The target was the Activator of Hsp90 ATPase homologue 1/2-like C-terminal domain-containing protein from Bacillales.

Target sequence: MEHNTIEQEIFIDAPVQKVWEFVSAPAWWVGENGPDHITIDGNRVVAECKYGRFPVLIETTNAPSSIACRWASSYPGEEPKAGNSTLVEFSLTPENGGTQLKVTESGFAHLDAPESDQIRFFEENSEGWSMMLNVIKDRAQ

Starting minibinder sequence: SRLEKLREVVRKLRRAVEESEEVSEEDREAALEIIERMEEAETPKEIVKLAKEFVRRFDDRPGMEEIIIAFVREMAKILGIFAIMMIIMPD

This is the structural model for those sequences.
Amino acid sequence: MEHNTIEQEIFIDAPVQKVWEFVSAPAWWVGENGPDHITIDGNRVVAECKYGRFPVLIETTNAPSSIACRWASSYPGEEPKAGNSTLVEFSLTPENGGTQLKVTESGFAHLDAPESDQIRFFEENSEGWSMMLNVIKDRAQ
Amino acid sequence: SRLEKLREVVRKLRRAVEESEEVSEEDREAALEIIERMEEAETPKEIVKLAKEFVRRFDDRPGMEEIIIAFVREMAKILGIFAIMMIIMPD
């Protein structure tokens, strides 16, 4: 599948623990100081702000090395489920006093949408991760 | 189309700004300038860039908070998560 998996990486000149702080909070980008309210129910995390709610399902956590969660990547605010969600995984590797951060987002080809929409979501999120990795780098350094 | 749906949201934004009693005349004029550019936009990406400019410029202005909340929530029904992140994430 050509448009199923995004994979990007960036080197961050910061310790793994500091980078982990940013990526282990899947909706950390919501609002200037993070979400106004977080609800946690098992593996379900809902970040709320004045603009809406952003539920994610945490699949795995291996602090400080990796976290994987599902989100409704092209349907903001929907509960993640089969057909509307993708799997986002961050992997952190210590490297020369800094951190190599890798992100993957997969499952675009399984979205319950026409193939043209699946490709558009893939392309939009590819551009988005390129920008977001730089935001994470700037904030962690 | 996605662009036509976004244009309907922009029209709602215009009405809210025009009808507000709390928005100052100076802020109303500046806001309508950006809204006009959104109405003339030819792509969803152009509207997203202008929406970010709008939110950043007016987020703290009297009368704008409820207008912006409604606008962003309507945009979220049409746009993907990264577009919404771009609009609402502070610099």
């Amino acid at each position: 599948m050509e448009h199923n998996t995004i994979e990007q990486e960036i080197f961050i000149d910061a310790p793994v623990q500091k980078v982990w702080e940013f990526v282990s909070a899947p909706a950390w980008w919501v609002g200037e100081n993070g979400p106004d309210h977080i609800t946690i129910d098992g593996n379900r995390v809902v970040a709320e702000c004045k603009y809406g709610r952003f539920p994610v399902l945490i699949e795995t956590t291996n602090a400080p090395s990796s976290i994987a969660c599902r989100w409704a990547s092209s349907y903001p605010g929907e509960e993640p489920k089969a057909g509307n969600s993708t799997l986002v995984e961050f992997s952190l590797t210590p490297e020369n006093g800094g951190t190599q951060l890798k992100v993957t987002e997969s499952g675009f080809a399984h979205l319950d949408a026409p193939e043209s929409d699946q490709i558009r979501f893939f392309e939009e999120n590819s551009e988005g991760w390129s920008m977001m990795l730089n935001v994470i780098k700037d904030r962690a350094q | 189309s996605r662009l036509e749906k976004l244009r309907e949201v922009v029209r709602k934004l215009r009405r809210a700004v025009e009808e507000s009693e709390e928005v100052s005349e100076e802020d109303r004029e500046a806001a309508l300038e950006i809204i006009e550019r959104m109405e003339e936009a030819e792509t969803p990406k152009e509207i997203v860039k202008l929406a970010k400019e709008f939110v950043r410029r007016f987020d703290d202005r009297p009368g704008m908070e409820e207008i912006i909340i409604a606008f962003v929530r309507e945009m979220a029904k049409i746009l993907g998560i990264f577009a919404i992140m771009m609009i609402i994430m502070p610099d």

All structures and effects on binding were derived from computational predictions, and none was measured.

## Variant 1

If I81G/M85F/M89A were made, binding would probably be compromised. Binder Ile81, Met85 and Met89 had all rested against target Trp29, and none of their replacements did. Gly81 kept only a backbone hydrogen bond to target Ser73, Phe85 lay against target Met131, Met132 and Val135, and Ala89 had no stable partner. Lost hydrophobic packing was a likely cause, though no single mutation could be blamed.

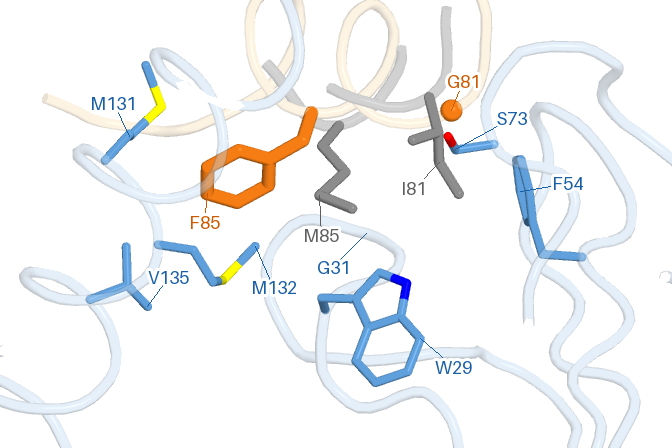
I81G/M85F, with old side chains in gray, new ones in orange and target residues, including Trp29, Ser73 and Met132, in blue. Only one of the repeated predictions is pictured each time, with dashes for its possible hydrogen bonds; only those that persist from model to model count as bonds in the text.

## Variant 2

Upon F82N, the complex was predicted to form less readily. Phe82, in binder helix 5, had filled a pocket lined by target Trp71, Asn125, Gly128, Trp129 and Met132. Asparagine reached only Gly128, suggesting that it was too small and polar for this largely hydrophobic site.

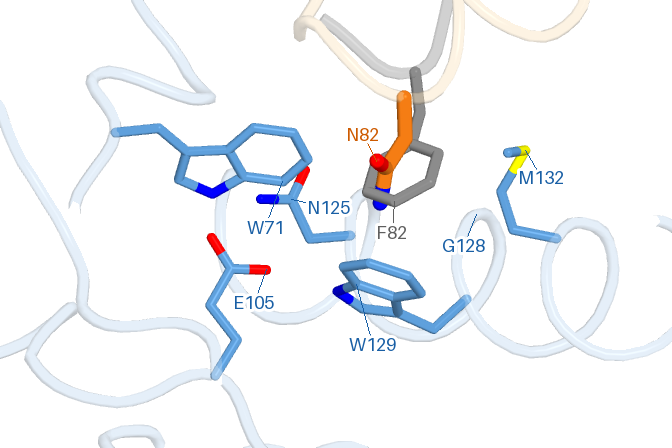
F82N with target Trp71, Gly128, Trp129 and Met132.

## Variant 3

The F82R variant was predicted to bind far less strongly than the running best, still the starting design. No reliable model of the complex emerged, so its contacts could not be assessed. Burying a charge between the target's tryptophans would plausibly be costly.

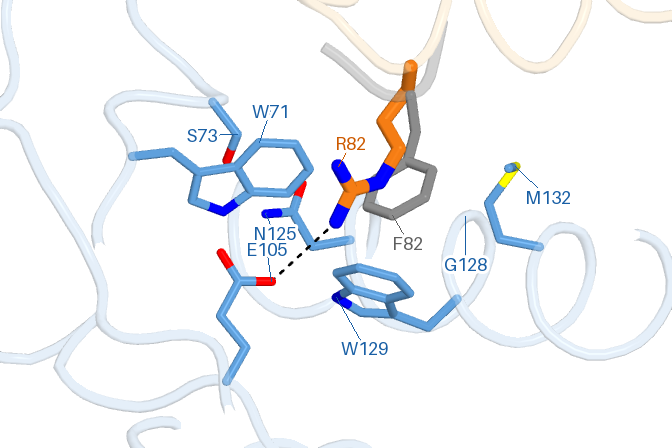
F82R with target Trp71, Glu105 and Trp129.

## Variant 4

When K45H/D59F/F82M was made, predicted binding went down. Binder positions 45 and 59 lost their respective salt bridges to target Glu127 and Lys50, and position 59 also lost a hydrogen bond to target Tyr51. Binder Met82 stayed in the pocket but no longer reached target Asn125 or Met132. The electrostatic and packing losses could not be separated.

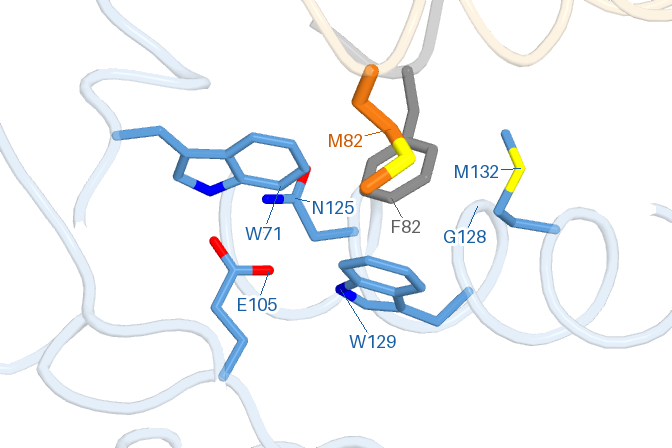
F82M with target Trp71, Asn125, Trp129 and Met132.

## Variant 5

The binder with F82Y was a weaker predicted hit than the running best. Tyrosine kept most pocket contacts and formed a hydrogen bond to target Glu105, but lost target Met132. The new bond may not have repaid the cost of removing a hydroxyl from water.

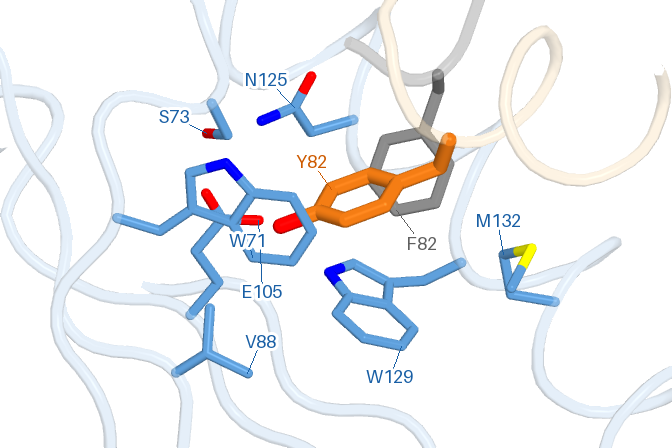
F82Y with target Trp71, Glu105 and Met132.

## Variant 6

With F82Q, the binder was expected to bind less avidly. Glutamine touched target Trp71, Asn125 and Gly128 but gave up Trp129 and Met132, consistent with an amide being poorly suited to the nonpolar lining.

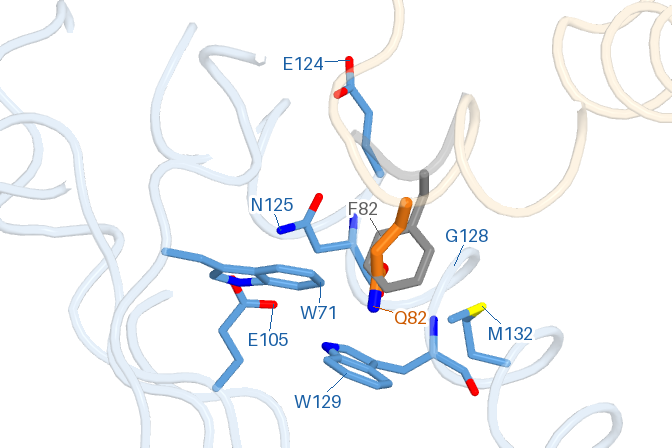
F82Q with target Trp71, Asn125, Trp129 and Met132.

## Variant 7

G80H/I88V/M89L was predicted to compromise binding. Binder His80 gained contact with target Glu124, and binder Val88 still met target Tyr51. However, where binder Met89 had spanned target Trp29, Met132, Val135 and Arg139, leucine reached only Met132. Its shorter reach may have mattered, although this mutation was not tested alone.

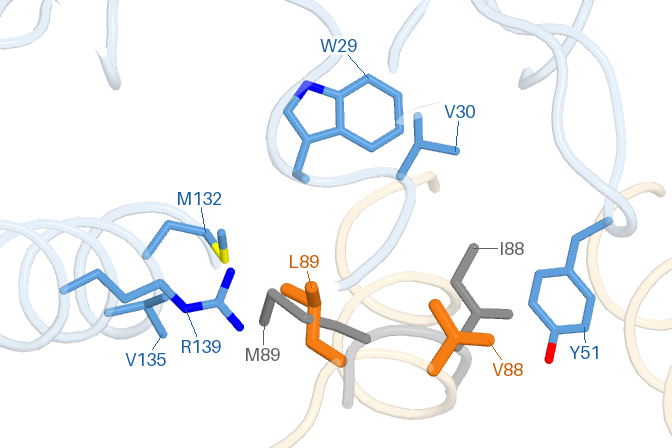
I88V/M89L with target Trp29, Tyr51, Met132 and Val135.

## Variant 8

Upon V72P/F82N/M85V, the modelled complex formed far less readily. The binder could not be placed with confidence. Its Val72 had contacted target Tyr51, while its Phe82 and Met85 had shared target Trp71 and Met132. Proline may have disrupted binder helix 4, compounding the loss of hydrophobic bulk from helix 5.

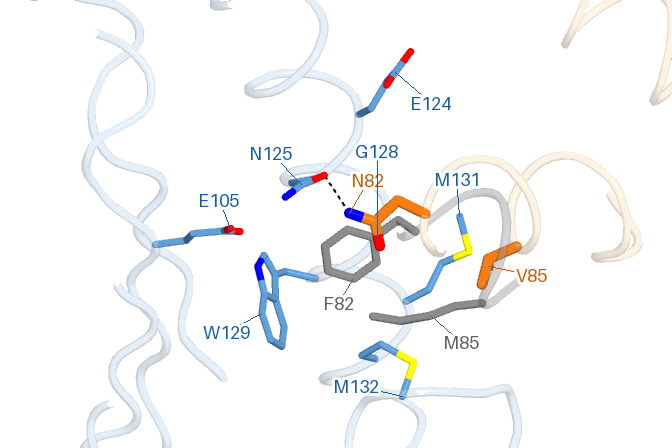
F82N/M85V with target Trp129, Met131 and Met132.

## Variant 9

The A83E variant was predicted to bind more strongly than the running best and replaced it. Ala83, in binder helix 5, had made no lasting target contact, and glutamate sat near the like-charged target Glu124. Binder Arg73 gained packing against target Tyr51, but other packing was lost. These contacts did not explain the improvement.

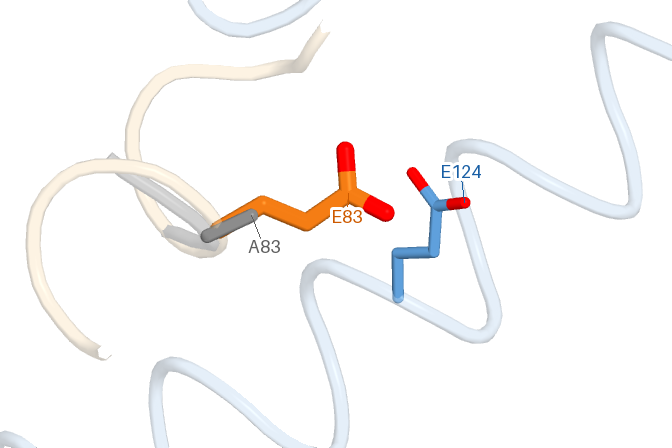
A83E with target Glu124.

## Variant 10

When R73E was added, predicted binding stayed about level, and the mutation was not retained. Binder position 73 lost its hydrogen bond to the target Lys50 backbone and its contact with Tyr51. Binder Asp59 gained polar contacts with those same residues, possibly compensating.

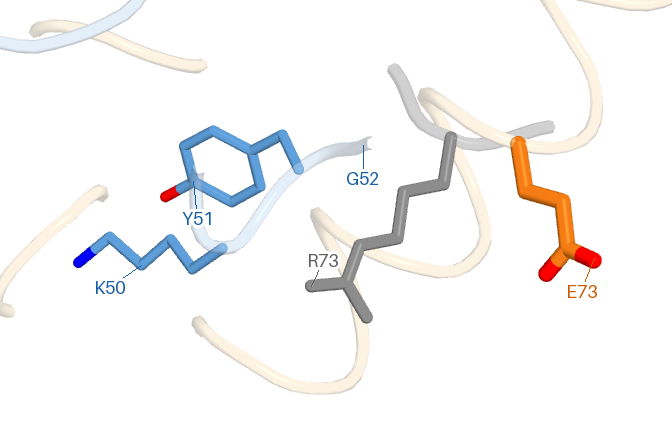
R73E with target Lys50, Tyr51 and Gly52.

## Variant 11

The binder with V48A/I68F/A76M was a stronger predicted hit and became the running best, retaining A83E. In binder helix 4, Ile68 and Ala76 had only grazed the target. Phe68 now lay against target Tyr51, and Met76 extended across target Tyr51, Phe54 and Pro76. Binder position 48 had no stable target contact before or after. Fuller coverage of the aromatic patch probably helped, though individual contributions were unresolved.

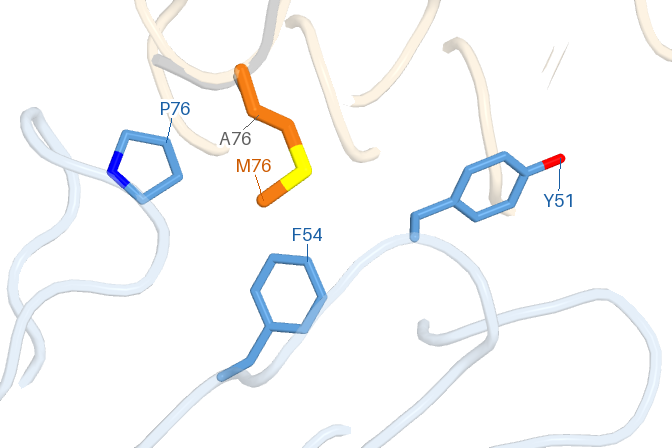
A76M with target Tyr51, Phe54 and Pro76.

## Variant 12

With M76H, the binder was expected to bind less avidly. Histidine kept target Phe54 and Pro76 and hydrogen-bonded to the target Arg53 backbone, but lost Tyr51. A flexible, nonpolar side chain appeared to suit this patch better.

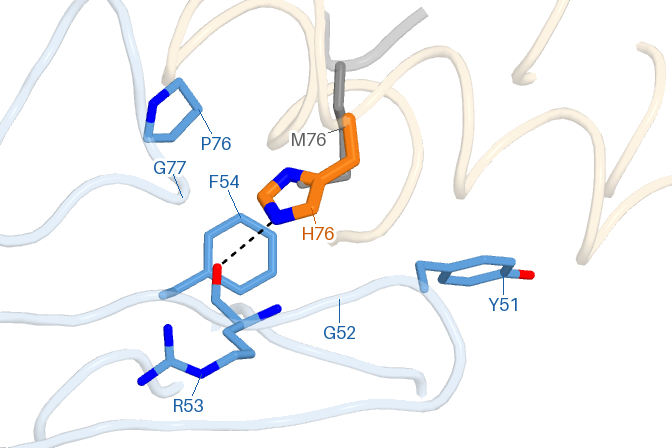
M76H with target Tyr51, Arg53, Phe54 and Pro76.

## Variant 13

If R73S/I81T/F82G were made, binding would be expected to suffer. Binder Ser73 lost contact with the target, and binder Thr81 traded packing against target Trp29, Phe54 and Pro76 for hydrogen bonds to the target backbone. Binder Gly82 bonded to target Asn125 through its backbone but had no side chain to fill the pocket. The polar contacts apparently did not offset the combined loss of packing.

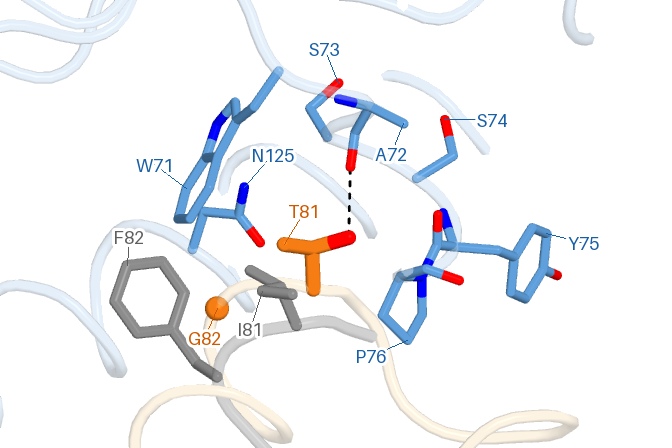
I81T/F82G with target Trp71, Ala72, Ser74 and Asn125.

## Variant 14

Upon D91I, the complex was predicted to form about as readily, and the running best was unchanged. The binder's terminal aspartate had only brushed target Arg139, whereas isoleucine rested on target Val135. A contact at a potentially mobile chain end may have been worth little.

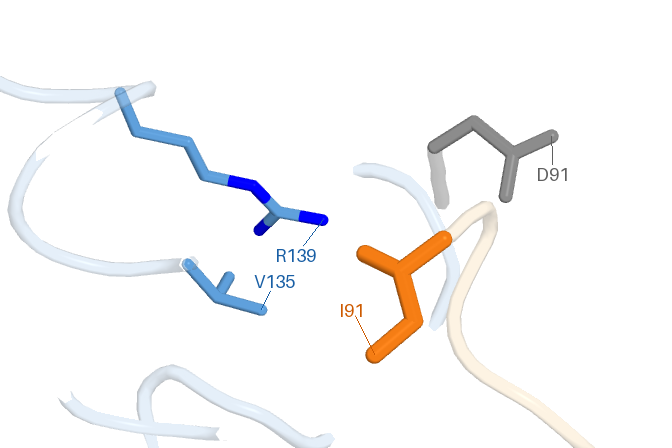
D91I with target Val135 and Arg139.

## Variant 15

The F82Q variant, now built on Variant 11, was predicted to bind less strongly than the running best. Glutamine kept target Asn125, Gly128 and Trp129 but lost Trp71 and Met132, again suggesting a mismatch between amide and pocket.

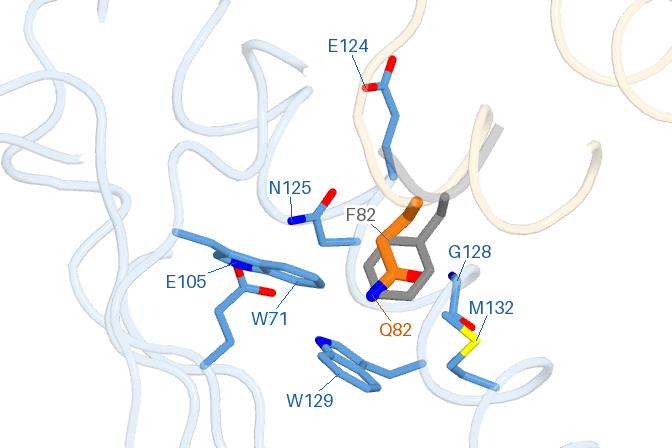
F82Q with target Trp71, Gly128, Trp129 and Met132.

## Variant 16

When F82L was made, predicted binding went up, and the mutation was retained. Leucine contacted the same pocket residues as phenylalanine, while binder Met86 gained target Val135 and binder Ile81 lost target Phe54. The pocket evidently did not require an aromatic ring. Leucine may have fitted more comfortably, although the contacts alone did not establish why.

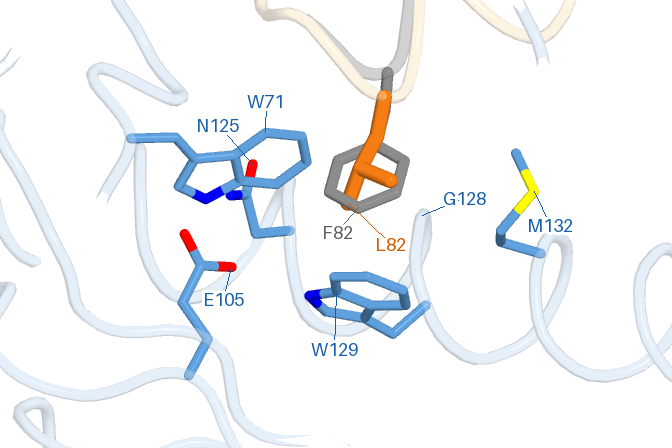
F82L with target Trp71, Asn125, Gly128, Trp129 and Met132.

## Resulting design and interface preferences

Variant 16 was the best design overall. It carried V48A/I68F/A76M/F82L/A83E, had a confidently modelled interface and was predicted to bind far better than the starting design.

Final sequence: SRLEKLREVVRKLRRAVEESEEVSEEDREAALEIIERMEEAETPKEIAKLAKEFVRRFDDRPGMEEIFIAFVREMMKILGILEIMMIIMPD

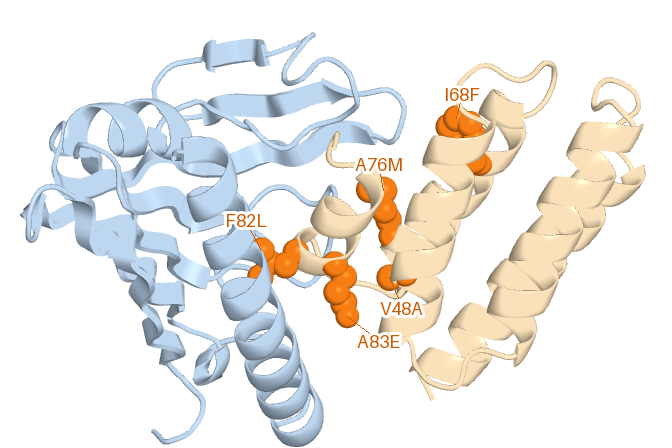
The final complex, with the target in pale blue, the binder in pale orange and side chains differing from the start as orange spheres.

The predictions favored a largely hydrophobic interface carried by binder helices 4 and 5. Position 82 needed a nonpolar side chain reaching target Trp71, Trp129 and Met132 together, with leucine preferred to phenylalanine. Binder Ile81, Met85 and Met89 extended this surface, and variants replacing them fared worse, though always alongside other mutations. At target Tyr51, Phe54 and Pro76, the favored design used a long nonpolar side chain, binder Met76, with binder Phe68 also covering Tyr51.

At the periphery, binder Glu83 was favored for unclear reasons, while binder positions 73 and 91 each tolerated a substitution. Salt bridges to target Lys50, Glu124 and Glu127 persisted, but their value was not isolated. The predictions argued against amides, tyrosine and especially arginine at binder position 82, against histidine at position 76, and generally against exchanging hydrophobic packing for new hydrogen bonds.